Interviewer: The target is a PilZ domain-containing protein from Methylobacterium, with this sequence: MSERRSEARYKVILPALCWGRHRQNFYAVTDDLSSDGIRFKSSVVPAVDERLTCSIRHAGSLEAIVVRAEAASFAIRVLSADHPLGLVVQSLLSVAKSQNPQPLVTRIHPRIVPEIQDVLVTTEAGSMLPGRVINISASGVAVSMEEPLDVGTLIVIGNTRAKVARRFDNGIGASFLSPLHEDAVGPHVVL

The starting minibinder is: MSEAEKELLEKFIAKGFSEEEFFEIWKAAKSAFYDYYAGDDEPSEDDIEELIVDVLLDFVEELQ

In silico complex, binder last:
Amino acid sequence: MSERRSEARYKVILPALCWGRHRQNFYAVTDDLSSDGIRFKSSVVPAVDERLTCSIRHAGSLEAIVVRAEAASFAIRVLSADHPLGLVVQSLLSVAKSQNPQPLVTRIHPRIVPEIQDVLVTTEAGSMLPGRVINISASGVAVSMEEPLDVGTLIVIGNTRAKVARRFDNGIGASFLSPLHEDAVGPHVVL
Amino acid sequence: MSEAEKELLEKFIAKGFSEEEFFEIWKAAKSAFYDYYAGDDEPSEDDIEELIVDVLLDFVEELQ
Repeated sequence: MSERRSEARYKVILPALCWGRHRQNFYAVTDDLSSDGIRFKSSVVPAVDERLTCSIRHAGSLEAIVVRAEAASFAIRVLSADHPLGLVVQSLLSVAKSQNPQPLVTRIHPRIVPEIQDVLVTTEAGSMLPGRVINISASGVAVSMEEPLDVGTLIVIGNTRAKVARRFDNGIGASFLSPLHEDAVGPHVVL
Repeated sequence: MSEAEKELLEKFIAKGFSEEEFFEIWKAAKSAFYDYYAGDDEPSEDDIEELIVDVLLDFVEELQ
């Protein structure tokens, strides 16, 4: 199948109050957004096809439908908003810049979400652990996995050598020992 | 728990959040920032914590 360019996504970190007809209100935090929708981190994960209202500072109230649900995250498609979506995106992008001012450093390599996300993480001892790529750049990768490895651990992700740089509850961030070639970083990337 | 995290929790409690609600919001924000900087050696973990605190403080201070 023909694959076009990955959809542009913008990192924005904002708490959101979410509610629906059949559940108590819950808080989530935005992870990123695109023209098609918003991804959230949350311990409360709504069902696919569930209708929600999400109140996000600087974006107002959004009417949404859940399109993906995973452990500790979900994605919505926006059905309607208080303001035209373009203005909402501009407002959120302005907030994102202030949240990550990086006055000294701009991220050198953009992060993308690959089409093939399933991967095996191999330790030096030879253990093979299943993982799921969250995003990737030329310099590194975020991988969701049940038993995150310690910072500093040398690993092979698929066929690419890396070092664990960060741990989070459901995964790791790893820095490639040699950056990927820029041509290799796109929706079709295979590690 | 860091001193900054403890001070932030107190502000959340004052605005009517439970400790559990605060912890879940904190964990979600940390996860989102760690996803963003996964594989990067900078910013440091302390720098990321400061970003989390700034974002959540701004949120809680602006609640009615």

Designer: The structures here are modelled, so every effect on binding is a prediction and not a measurement.

Interviewer: What does Y34F+D35L+Y36K+F59L do to the binder?

Designer: It reduces predicted binding. Originally, binder D35 forms a salt bridge with target K41, while Y34, Y36 and F59 rest against target residues including F168, K11 and P15, respectively. Leucine cannot make that bridge, which may matter, but the variant has no reliable placement and no replacement can be singled out.

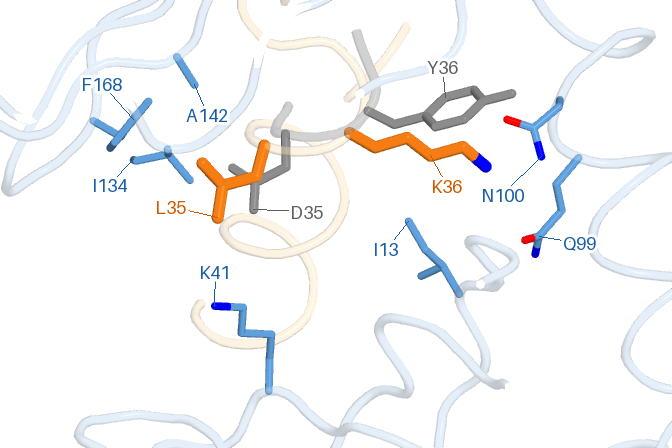
D35L and Y36K near target K41, I13 and F168, with old side chains gray, new ones orange and target residues blue. Each close-up shows one of several predicted models, with close polar atoms joined by dashes; the text goes by what most predictions agree on, which may be fewer bonds.

Interviewer: And F17I+S31Q+F59L?

Designer: Predicted binding is reduced here too. In the starting design, binder F17 lies against target Y27, S31 against target K41, and F59 against target P15. Removing the aromatic rings may cost flat packing surface, though the new arrangement is too uncertain to tell.

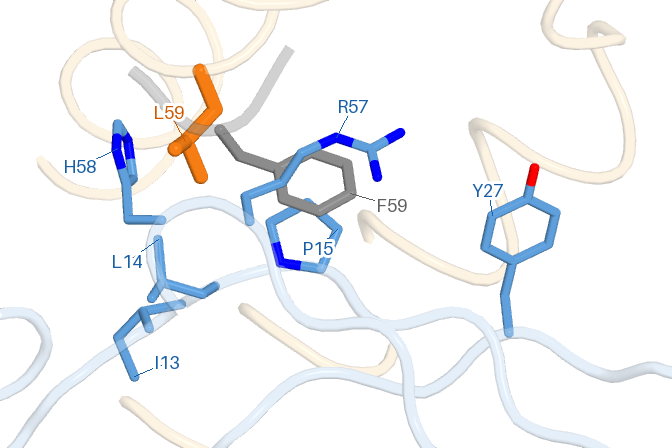
F59L beside target P15, Y27 and R57.

Interviewer: What about Y34E+G39D+P43V?

Designer: Predicted binding improves, and this becomes the working design. Binder D39 keeps glycine's backbone hydrogen bond to target S175 and adds a salt bridge to target R111, plus hydrogen bonds to target S139 and the G140 backbone. An acid plausibly suits this polar, positive site, although its effect is not isolated. Binder E34 retains only target F168 from tyrosine's partners, and V43 preserves the backbone bond to target R166.

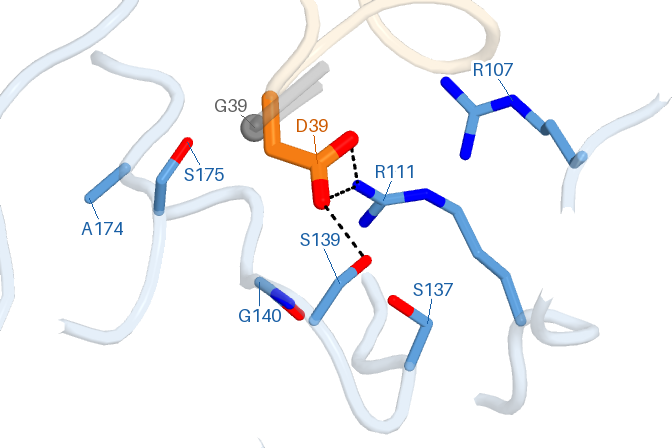
G39D among target R111, S139, G140 and S175.

Interviewer: How does A32P fare?

Designer: It lowers predicted binding. Binder A32 sits in the second helix, against target I13 and D31. Proline lacks the backbone hydrogen that a helix needs, so it probably distorts this segment, but there is no dependable model of the complex to show it.

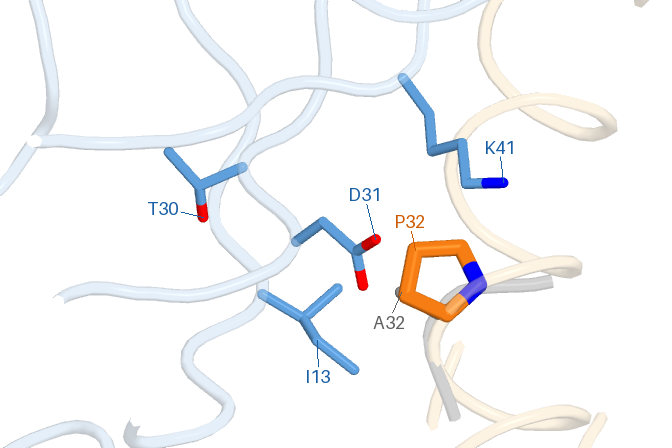
A32P near target I13, D31 and K41.

Interviewer: What happens with F17Y+A29W+Y37L?

Designer: Predicted binding falls sharply. Beforehand, binder F17 meets target Y27, A29 fits against target V29, and Y37 only grazes the target. Tryptophan may be too large for alanine's space, but that is an inference from a combined variant whose position is unresolved.

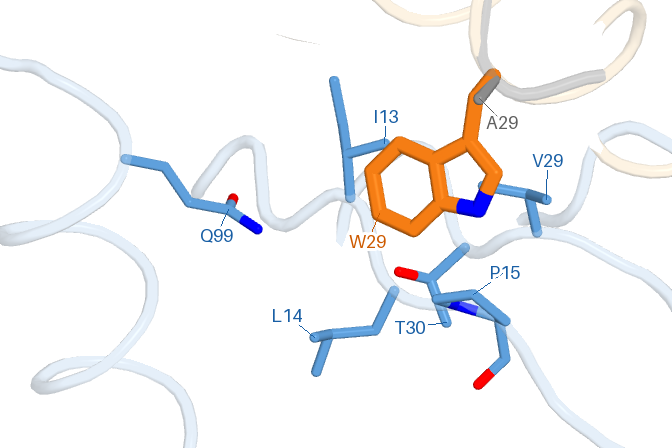
A29W near target I13, P15 and V29, with the variant laid onto the earlier design's pose.

Interviewer: And L51M, in the third helix?

Designer: Predicted binding is essentially unchanged, so leucine stays. Binder L51 touches target P101, whereas methionine finds no lasting partner. That contact apparently contributes little.

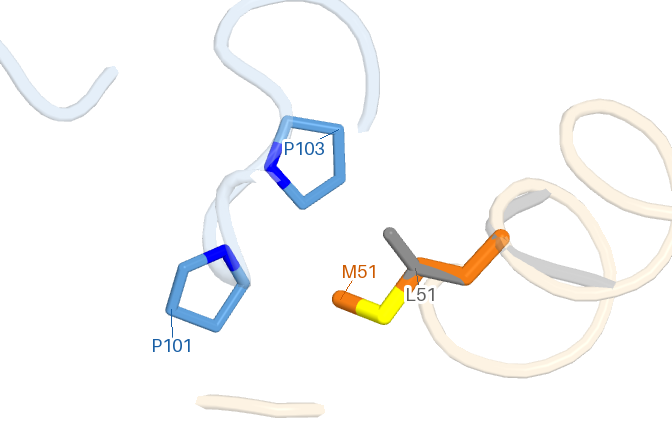
L51M near target P101 and P103, with the old binder laid onto the new pose.

Interviewer: What does F33Y do?

Designer: It greatly improves predicted binding and joins the working design. Either ring, projecting from the second helix, lies against target I13, so the local contacts do not explain the gain. The binder shifts, with its E42 gaining a salt bridge to target R111 and its E62 a hydrogen bond to target H58, while D39 loses its bridge. The added hydroxyl may act through this repositioning.

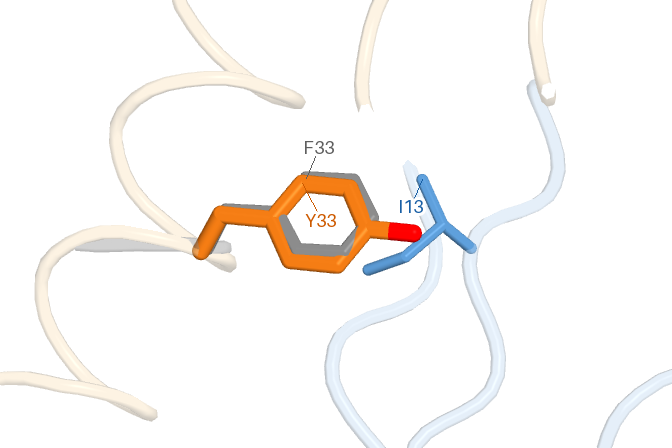
F33Y beside target I13, with the old binder laid onto the new pose.

Interviewer: How about D35E+D41P?

Designer: Predicted binding is improved, and both replacements carry forward. As the binder shifts again, its longer E35 keeps the salt bridge to target K41 and reaches target I134 and F168, with a backbone hydrogen bond to N135. In the binder's loop, proline gives up D41's bridges to target R107 and R111. Extra reach or a stiffer loop could outweigh that loss, but the two cannot be separated here.

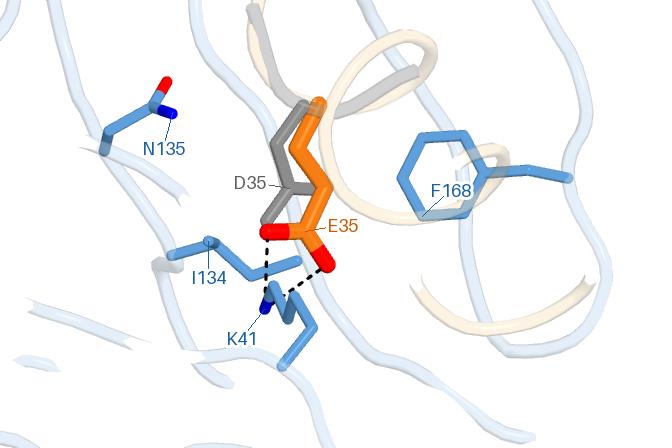
D35E among target K41, I134, N135 and F168, with the old binder laid onto the new pose.

Interviewer: What comes of F17M+D39E+F59W+L63V?

Designer: A large reduction in predicted binding. Binder E39 keeps aspartate's bridge to target R111 but loses the one to R107. Binder M17 still meets target Y27, W59 adds Y27 to its target partners P15 and R57, and V63 loses a marginal contact with R57. With so much retained, the contacts leave the size of the drop unexplained.

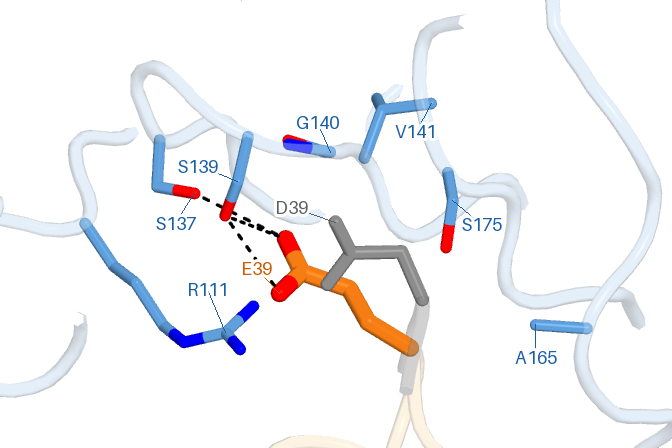
D39E near target R111, S137, S139 and G140.

Interviewer: And E21L+E34D+D39F+V55L?

Designer: Predicted binding is again greatly reduced. Binder F39 lies against target R111 and G140 but forfeits aspartate's salt bridges and hydrogen bonds, a plausible cost in such polar surroundings. Binder L21, D34 and L55 still touch target Y27, F168 and I13, respectively, yet any of them could contribute.

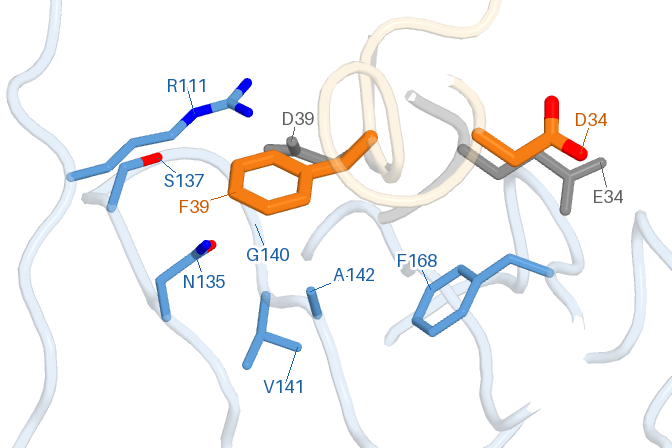
D39F and E34D near target R111, G140 and F168.

Interviewer: What is the result of F17V+A28I?

Designer: Predicted binding drops steeply. Binder V17 maintains the contact with target Y27. In the second helix, I28 adds target S42 to alanine's partners, V29 and K41. Meanwhile, binder E24 loses its hydrogen bond to target S43, and I25 leaves target P15 and V29. The branched side chain at 28 may disturb how the helix sits.

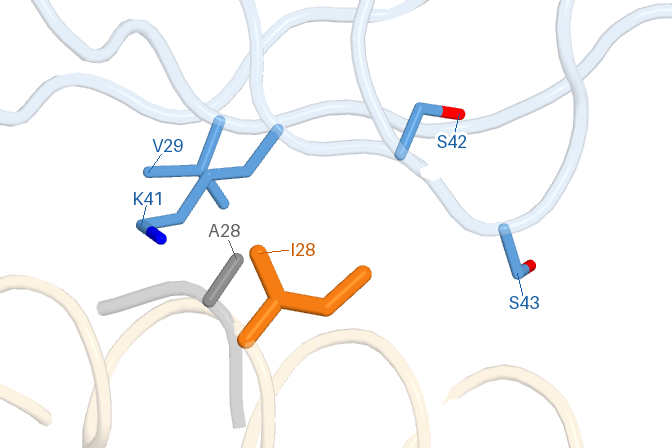
A28I beside target V29, K41, S42 and S43.

Interviewer: What about I25M alone?

Designer: That strongly reduces predicted binding. Binder I25 touches target P15, Y27 and V29, but methionine misses V29. Farther away, binder L56 loses target P15 and V55 loses target Q99. Isoleucine's compact, branched shape may support the surrounding packing better than a flexible chain does.

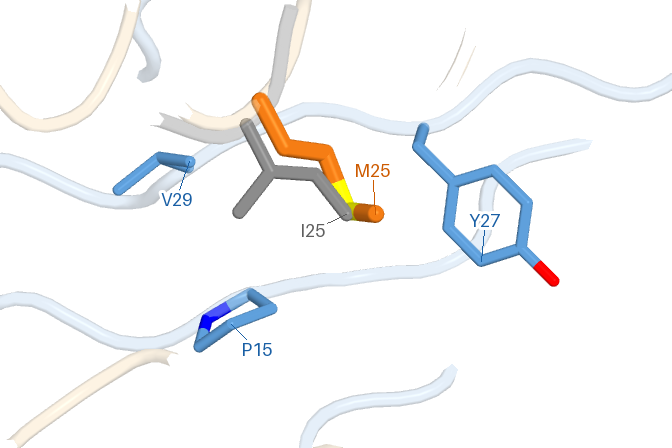
I25M near target P15, Y27 and V29.

Interviewer: And I25M+A28I+Y37H?

Designer: Predicted binding is far below that of the working design. There, binder I25 and A28 both meet target V29, and Y37 makes a backbone hydrogen bond to target R166. The variant cannot be placed with confidence. I25M is damaging alone and could account for the result.

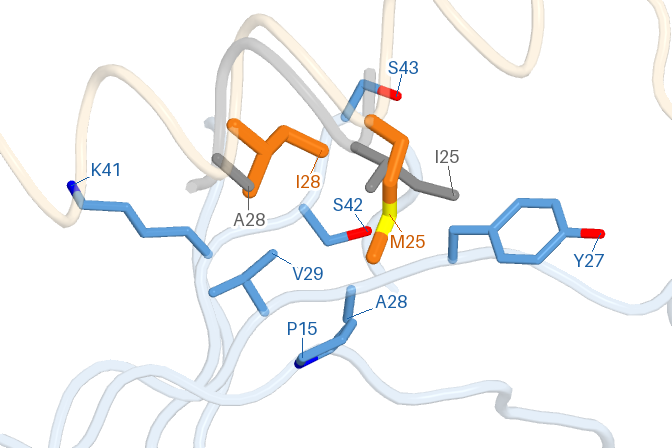
I25M and A28I near target P15, Y27, V29 and K41.

Interviewer: How does I25L+A28M+E34M+E35I turn out?

Designer: It also cuts predicted binding heavily, and its new contacts are uncertain. Isoleucine cannot reproduce binder E35's bridge to target K41, and M28 may crowd target V29. The binder also changes at 25, beside target P15, and at 34, beside target F168, so the cause remains open.

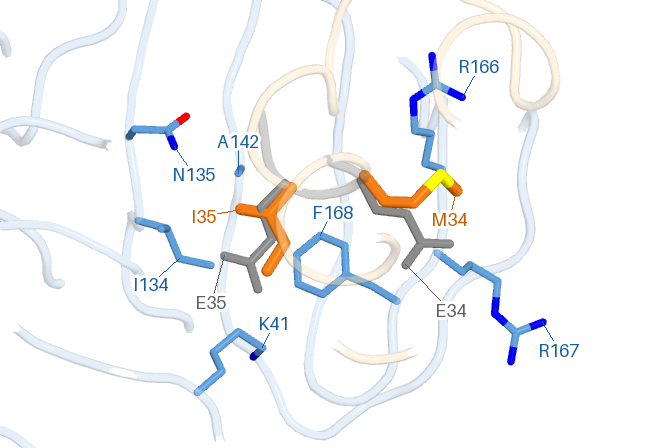
E35I and E34M near target K41, I134 and F168.

Interviewer: What about F17V+Y37H+A38E+E62S?

Designer: This improves predicted binding and becomes the working design. Binder V17 keeps target Y27, and H37 keeps the backbone bond to target R166. Binder position 38 moves from target A142 to F168, while S62 rests against target R57 without glutamate's hydrogen bonds. The binder shifts, and its E35 gains a bridge to target R39.

No single replacement earns the credit. Still, V17 and H37 are tolerated here, which points toward A28I and I25M in the earlier combinations. Binder I25 also loses target P15 and V29 here, so those losses alone cannot explain the earlier drops.

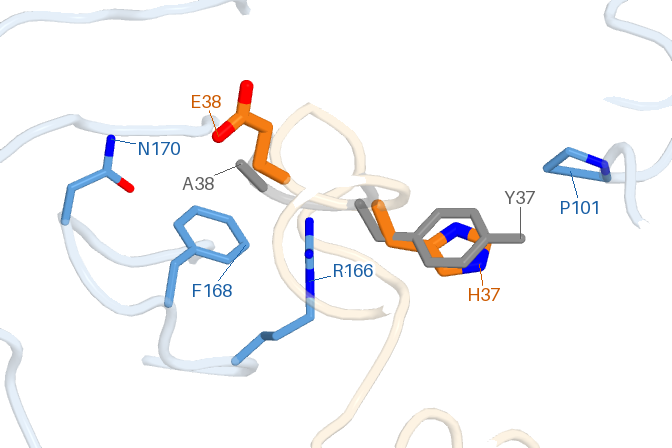
A38E and Y37H near target R166, F168 and N170, with the old binder laid onto the new pose.

Interviewer: And A32L?

Designer: Predicted binding is reduced, so alanine stays. Binder A32 touches target I13, and leucine additionally reaches target V29, D31 and K41. However, binder E35 loses its bridge to target R39, and Y36 loses target I13. The added bulk seems to displace useful neighbors.

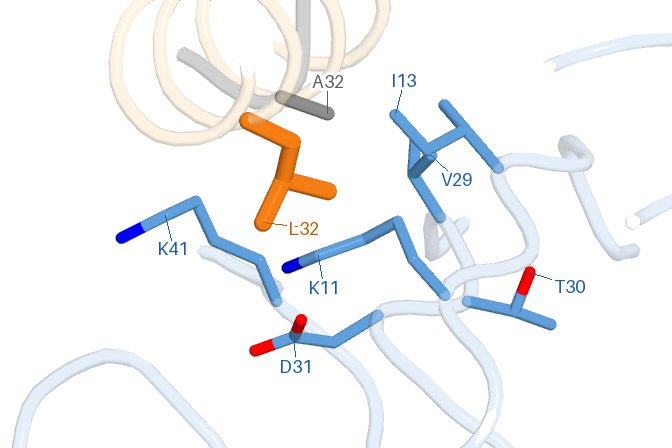
A32L among target I13, V29, D31 and K41.

Interviewer: Which design is best overall?

Designer: The one carrying F17V+F33Y+Y34E+D35E+Y37H+A38E+G39D+D41P+P43V+E62S. Its predicted binding is greatly improved over the start, and its interface is modelled with confidence. Its sequence is: MSEAEKELLEKFIAKGVSEEEFFEIWKAAKSAYEEYHEDDPEVSEDDIEELIVDVLLDFVESLQ

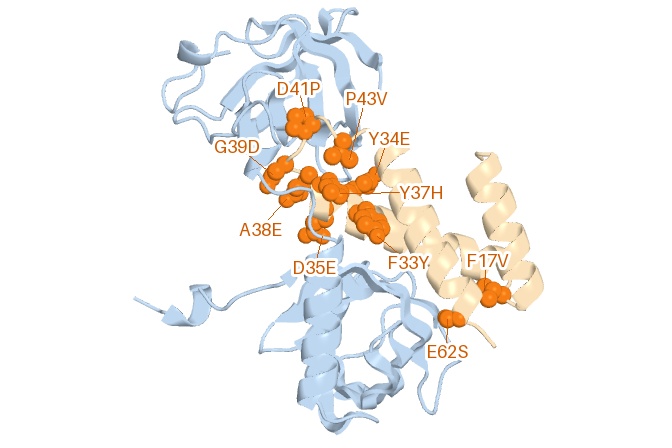
The whole final complex, with the target pale blue, the binder pale orange and side chains that differ from the start as orange spheres.

Interviewer: What does this target want from a binder?

Designer: The predictions favor close-fitting nonpolar packing across target I13, P15, Y27 and V29. On the binder, that means isoleucine at 25, small alanines at 28 and 32, and tyrosine at 33, the clearest gain from a single replacement. Binder Y36, V55, L56 and F59 complete that surface.

They also favor acids near the target's basic residues: binder E35 pairs with target R39 and K41, D40 with target R107, and D58 with target R57. Aspartate appears preferred at binder 39, although it ends up making backbone hydrogen bonds instead of salt bridges. Binder positions 37, 40 and 43 hold target R166 through backbone bonds.

The predictions argue against methionine at binder 25 and proline or leucine at 32. Less certainly, because the evidence comes from combined replacements, they disfavor bulk at 28 or 29, nonpolar residues at 35 or 39, and replacing the phenylalanine at 59.